# Fitting a minibinder to a flavodoxin-like protein

Oily side chains on an exposed helix pose a chemical problem: a binder has to shield them from water while accommodating the polar and charged groups beside them. The target here, a flavodoxin-like domain-containing protein from Bacillota, presents such a surface to an 82-residue helical minibinder. Every structure and binding outcome below comes from computation, not experiment.

Target sequence: MNDNILCLYYSRTGNTKKAMEEVAEALDCECLEIRDKVDRSGTMGYLRCCFDAMHKRTSAVSRPKCQKPLSDYKLVILGTPVWAGRCSSVIRGFLKRRGYEIQNAAYLITHKSEQDYKDVFRQMDLYLQTPHVAEVSLCPDSAGYHFWRDQFVKACSDFIAEDKA

Starting binder: DAELERDMRKIVASTKAVLLIQLKHGPDSDKFKRGFARAHKGFMKIAIKYGVAEPDAASSAVIADLMNQMLDNQQAVYDAAQ

This is the structural model for those sequences.
Amino acid sequence: MNDNILCLYYSRTGNTKKAMEEVAEALDCECLEIRDKVDRSGTMGYLRCCFDAMHKRTSAVSRPKCQKPLSDYKLVILGTPVWAGRCSSVIRGFLKRRGYEIQNAAYLITHKSEQDYKDVFRQMDLYLQTPHVAEVSLCPDSAGYHFWRDQFVKACSDFIAEDKA
Amino acid sequence: DAELERDMRKIVASTKAVLLIQLKHGPDSDKFKRGFARAHKGFMKIAIKYGVAEPDAASSAVIADLMNQMLDNQQAVYDAAQ
């Protein structure tokens, strides 16, 4: 198992979970889910997710049971759905509390519509010491899903390998 | 917050009403277009009330997109219950 990489994600309906598990399998790394205590199921749950995201709310989130301290991973890959052009309040809450501990981050977002998501990544960077090193936006139903997922895996793998330069 | 939850339930109820209009009259019907516009105004008022939207075109477009995604979600729930 590659112990230099950690995958962390929040997923409401499983799309982000599936994508992150696929990436973690390809990188042979640890993959953990973050949750909060808010009921996010059903139409009311979706609306709560959207309002929280629009308001840039930071949820109180579960502590991931990582194998080692967060600061010991060379790369932390963060997975989140996007609602109203923003990451979930669960991931934002994690980043606000623990983002400064991350050596390097990469982002995977999931969405249902093709839009420009550069601002989402920029906003997540506000919680880091250094800009993210890789990003991908995935639509579960798109023909390009596997291509972009695999390009992201390669970018993350290349980053770890290029540490000697 | 009980007031926020009641207001969110109003949004859910009005988008469900719009879904029923869509099912009965079609998405291209004048009844659907007027129902959507009415529900959109209500949603905007609530979103502005709680500080998650401004009375501008950008917020209006975001709320319309959210309403369309809510209609899709409510359609799936409706279909599963049949």

Each trial mutates the parent sequence, meaning the best design so far.

1. L66→I changes a leucine in the binder's third helix that rests against target C50 and M54. The variant outperforms the start by a wide margin in silico and becomes the parent sequence. Isoleucine keeps those contacts and adds target A84, while binder M70 gains target T43. Branching nearer the backbone may fit this surface more closely.

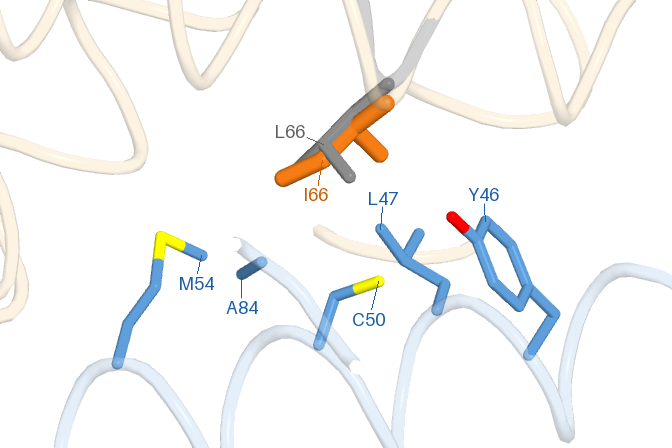
L66→I beside target Y46, L47, C50, M54 and A84, with the old side chain gray, the new one orange and target residues blue. Dashes in these pictures mark polar contacts in a single prediction; a bond that most other predictions lack is treated as absent in the text.

2. M8→I replaces a first-helix methionine lying across target M44, L47 and F51. It badly underperforms in silico, so methionine stays. No reliable bound arrangement emerges, perhaps because the shorter, branched isoleucine cannot follow methionine's path between these side chains.

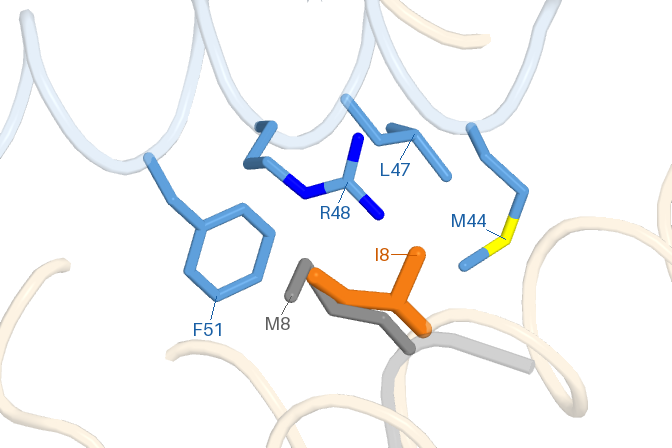
M8→I with target M44, L47, R48 and F51.

3. V62→L lengthens a third-helix residue that touches target A84. The result is about level with the parent sequence, which keeps valine. Leucine also reaches target M54, but the added contact brings no evident benefit.

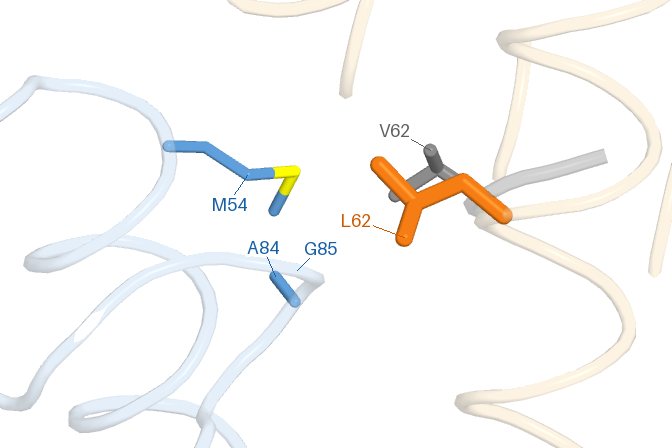
V62→L near target M54, A84 and G85.

4. Q69→M swaps out a third-helix glutamine that leans on target Y46 and hydrogen-bonds to it. In silico, the mutation underperforms severely and is dropped. The model cannot place this binder with confidence. Methionine is similar in size but lacks the amide, suggesting that the hydrogen bond matters.

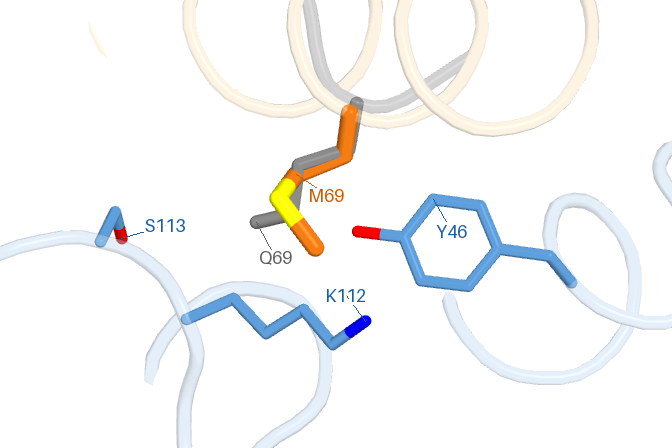
Q69→M with target Y46, K112 and S113.

5. M8→E puts an acid where methionine meets target M44, L47 and F51. This variant falls far behind the parent sequence and is set aside. Its binding geometry is uncertain, but burying a charge among oily groups is probably costly, even with target R48 nearby.

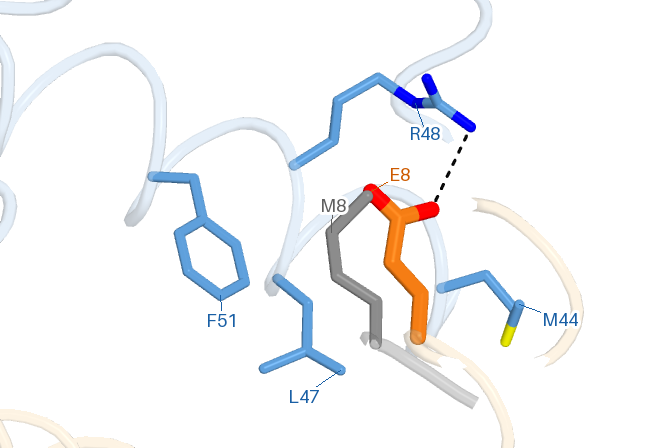
M8→E among target M44, L47, R48 and F51.

6. V52→R alters a binder loop residue nestled against target F51, M54 and H55. Arginine strongly underperforms valine in silico and is not kept. It retains those neighbors and hydrogen-bonds to H55 and the F51 backbone, but lies close to the target's positively charged R57. Binder M70 also loses target L47. Repulsion and disturbed packing may outweigh the new bonds.

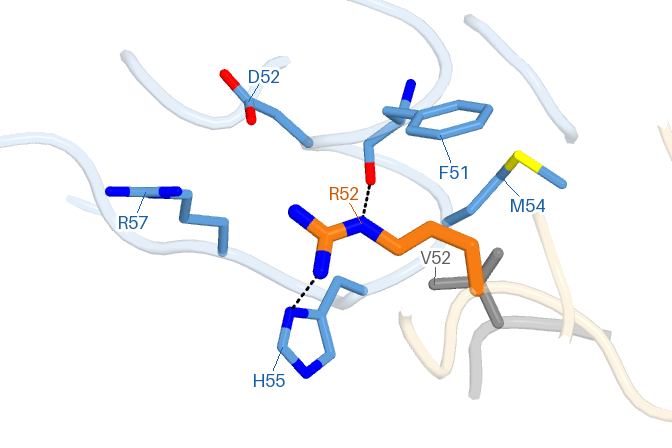
V52→R beside target F51, D52, M54, H55 and R57.

7. M8→Q offers a neutral amide to methionine's target partners, M44, L47 and F51. The parent sequence far outperforms it in silico and stands. No dependable complex is predicted. Glutamine roughly matches methionine's length and flexibility, so the position seems to need nonpolar character as well.

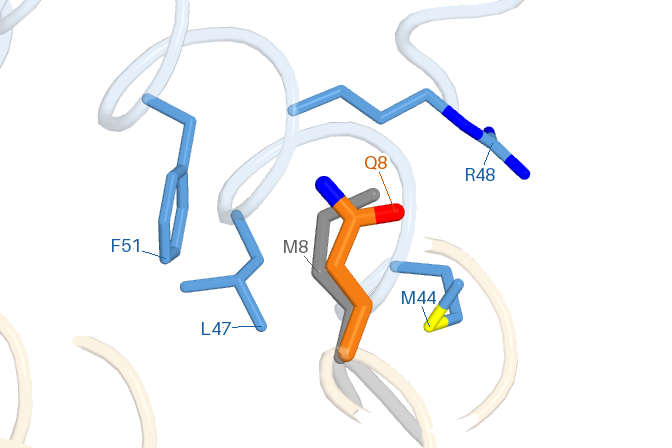
M8→Q overlaid on the parent sequence's pose, with target M44, L47, R48 and F51.

8. Q69→T shortens the side chain that hydrogen-bonds to target Y46. It underperforms heavily in silico, leaving glutamine in place. Threonine still touches the tyrosine but makes no hydrogen bond to it. Together with the methionine result, this suggests a need for both polarity and reach.

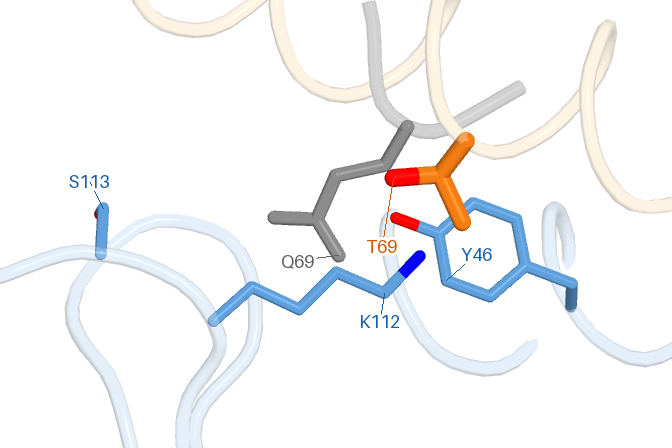
Q69→T near target Y46, K112 and S113.

9. I66→W introduces a large aromatic group where isoleucine contacts target C50, M54 and A84. Tryptophan fares far worse, and isoleucine remains. The prediction yields no trustworthy placement, plausibly because the rings overfill a space that accepts leucine or isoleucine.

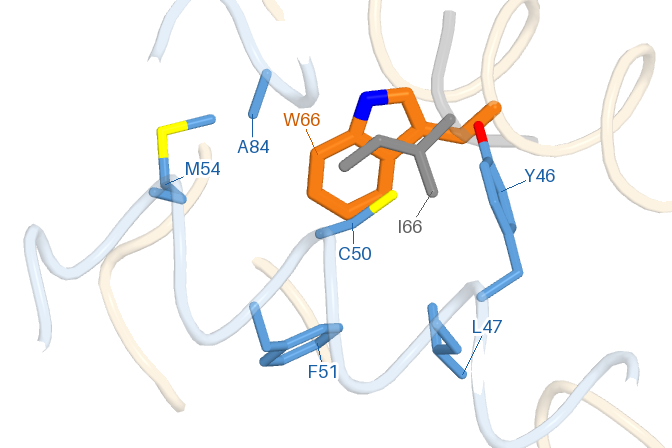
I66→W with target Y46, L47, C50, F51, M54 and A84.

10. M8→L exchanges one hydrophobic side chain for another against target M44, L47 and F51. It underperforms in silico and is discarded, though the drop is smaller than for isoleucine, glutamate or glutamine. Leucine preserves the contacts. Its oiliness probably suits the site, while methionine's unbranched chain fits better.

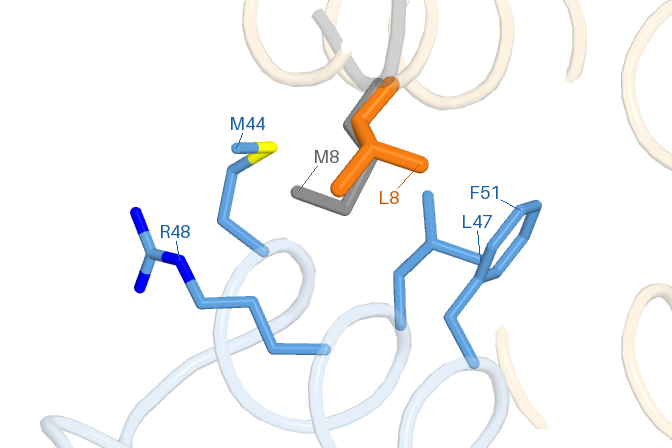
M8→L beside target M44, L47, R48 and F51.

11. D65→R reverses the charge of a third-helix residue that only grazes target S113 and Q115. The variant underperforms sharply in silico, so aspartate is retained. Arginine brushes the same residues just as lightly, and the contacts do not explain the loss.

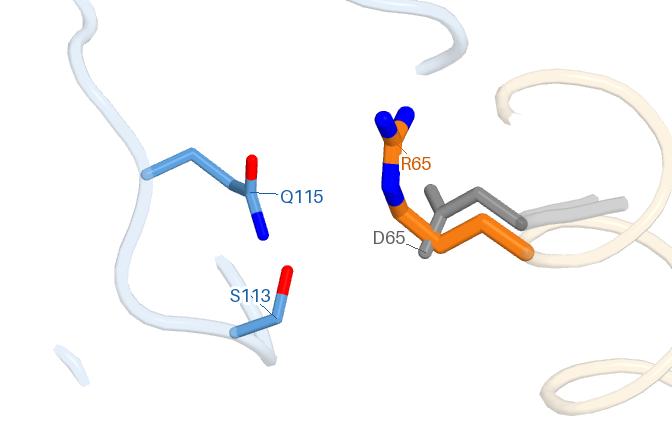
D65→R near target S113 and Q115.

12. F43→Y adds a hydroxyl to a second-helix ring that sits against target L47 and F51. In silico, tyrosine underperforms phenylalanine and is not adopted. The contacts are unchanged and offer no explanation, although partly burying a hydroxyl could carry a cost.

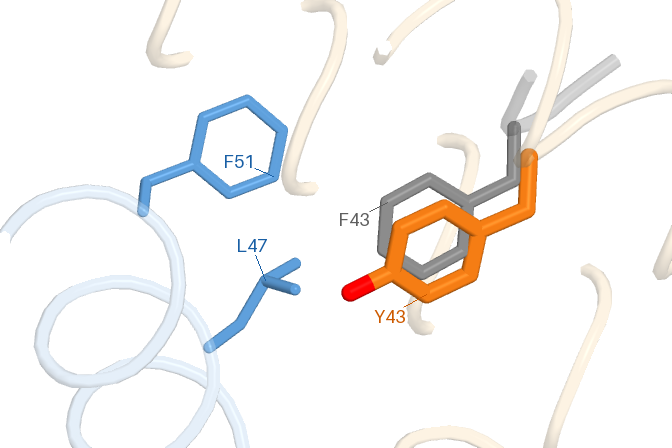
F43→Y with target L47 and F51.

13. E5→Q neutralizes the first-helix glutamate that forms a salt bridge with target R48. The mutation greatly underperforms in silico, and glutamate stays. Glutamine merely skims target M44, and binder M8 loses contact with target F51. The charge pair may help hold this helix in position for hydrophobic packing.

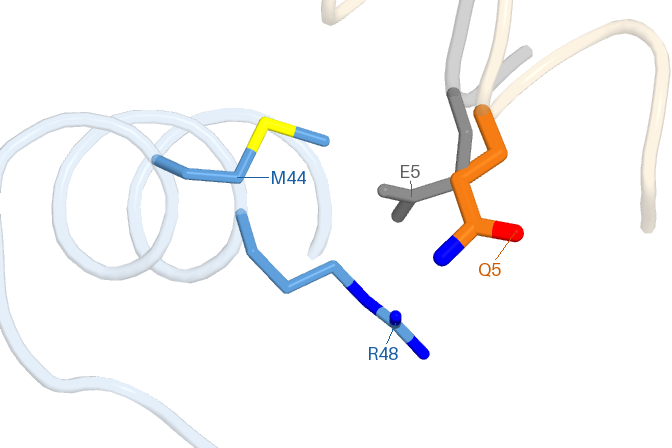
E5→Q beside target M44 and R48.

14. Y50→H changes a second-helix tyrosine in glancing contact with target F51 and H55. Histidine outperforms it in silico and joins I66 in the parent sequence. The smaller ring keeps only a faint touch on target H55, so the contacts leave the gain unexplained.

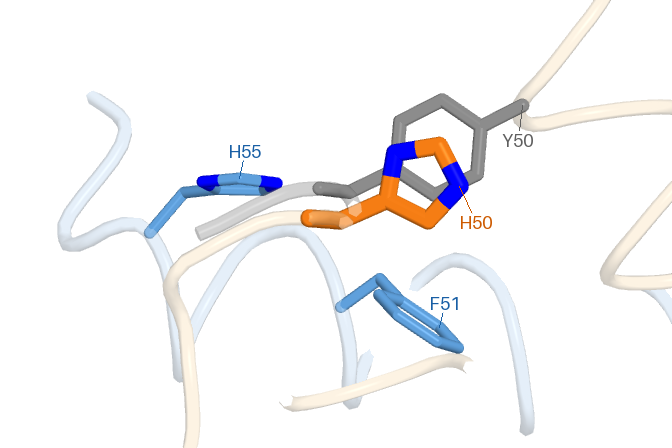
Y50→H near target F51 and H55.

15. V52→F enlarges the loop valine that meets target F51, M54 and H55. This variant underperforms the parent sequence in silico and is left behind. Phenylalanine has the same partners, but binder I66 loses target M54. As with arginine, a larger side chain here appears to disturb packing elsewhere.

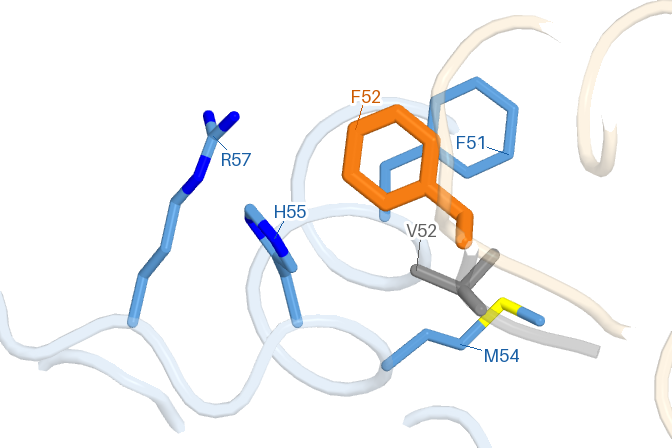
V52→F with target F51, M54, H55 and R57.

16. V77→E places an acid at a third-helix position where valine has no consistent target contact. The mutation outperforms the parent sequence in silico and is carried forward. Glutamate hydrogen-bonds to both the backbone and side chain of target T43, and binder N73 now rests against that threonine too. These contacts probably secure the edge of the interface, where the target helix begins.

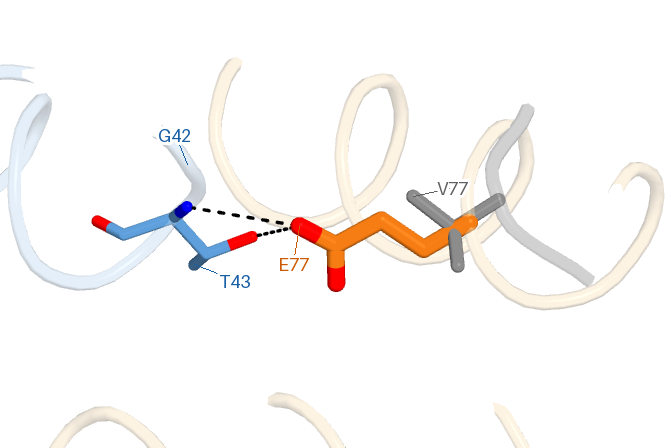
V77→E beside target G42 and T43.

The best design overall is L66→I/Y50→H/V77→E. It far outperforms the start in silico, and its interface is predicted with confidence.

Final binder: DAELERDMRKIVASTKAVLLIQLKHGPDSDKFKRGFARAHKGFMKIAIKHGVAEPDAASSAVIADIMNQMLDNQQAEYDAAQ

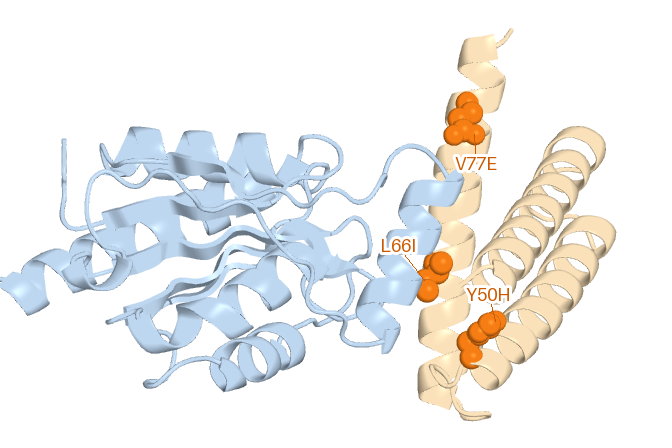
The final complex, with the target pale blue, the binder pale orange and the side chains of L66→I/Y50→H/V77→E as orange spheres.

## What this target wants from a binder

The predictions favor a closely fitted nonpolar cover over target M44, L47, C50, F51 and M54. On the binder, that means flexible methionine at 8, phenylalanine at 43, compact valine at 52 and isoleucine at 66. Binder L4, I11, V12 and M70 extend the modelled cover, though no trial mutates them.

Around this core, the predictions favor specific polar partners: binder E5 for target R48, binder Q69 for target Y46, and binder E77 for target T43. They also prefer histidine to tyrosine at binder position 50 and aspartate to arginine at 65, for reasons that remain unclear.

The binder changes to avoid are polar or branched residues at 8, a ring hydroxyl at 43, bulky groups at 52 or 66, and positive charge near target R57. Predicted binding also suffers when a mutation gives up the salt bridge at position 5 or the hydrogen bond at 69.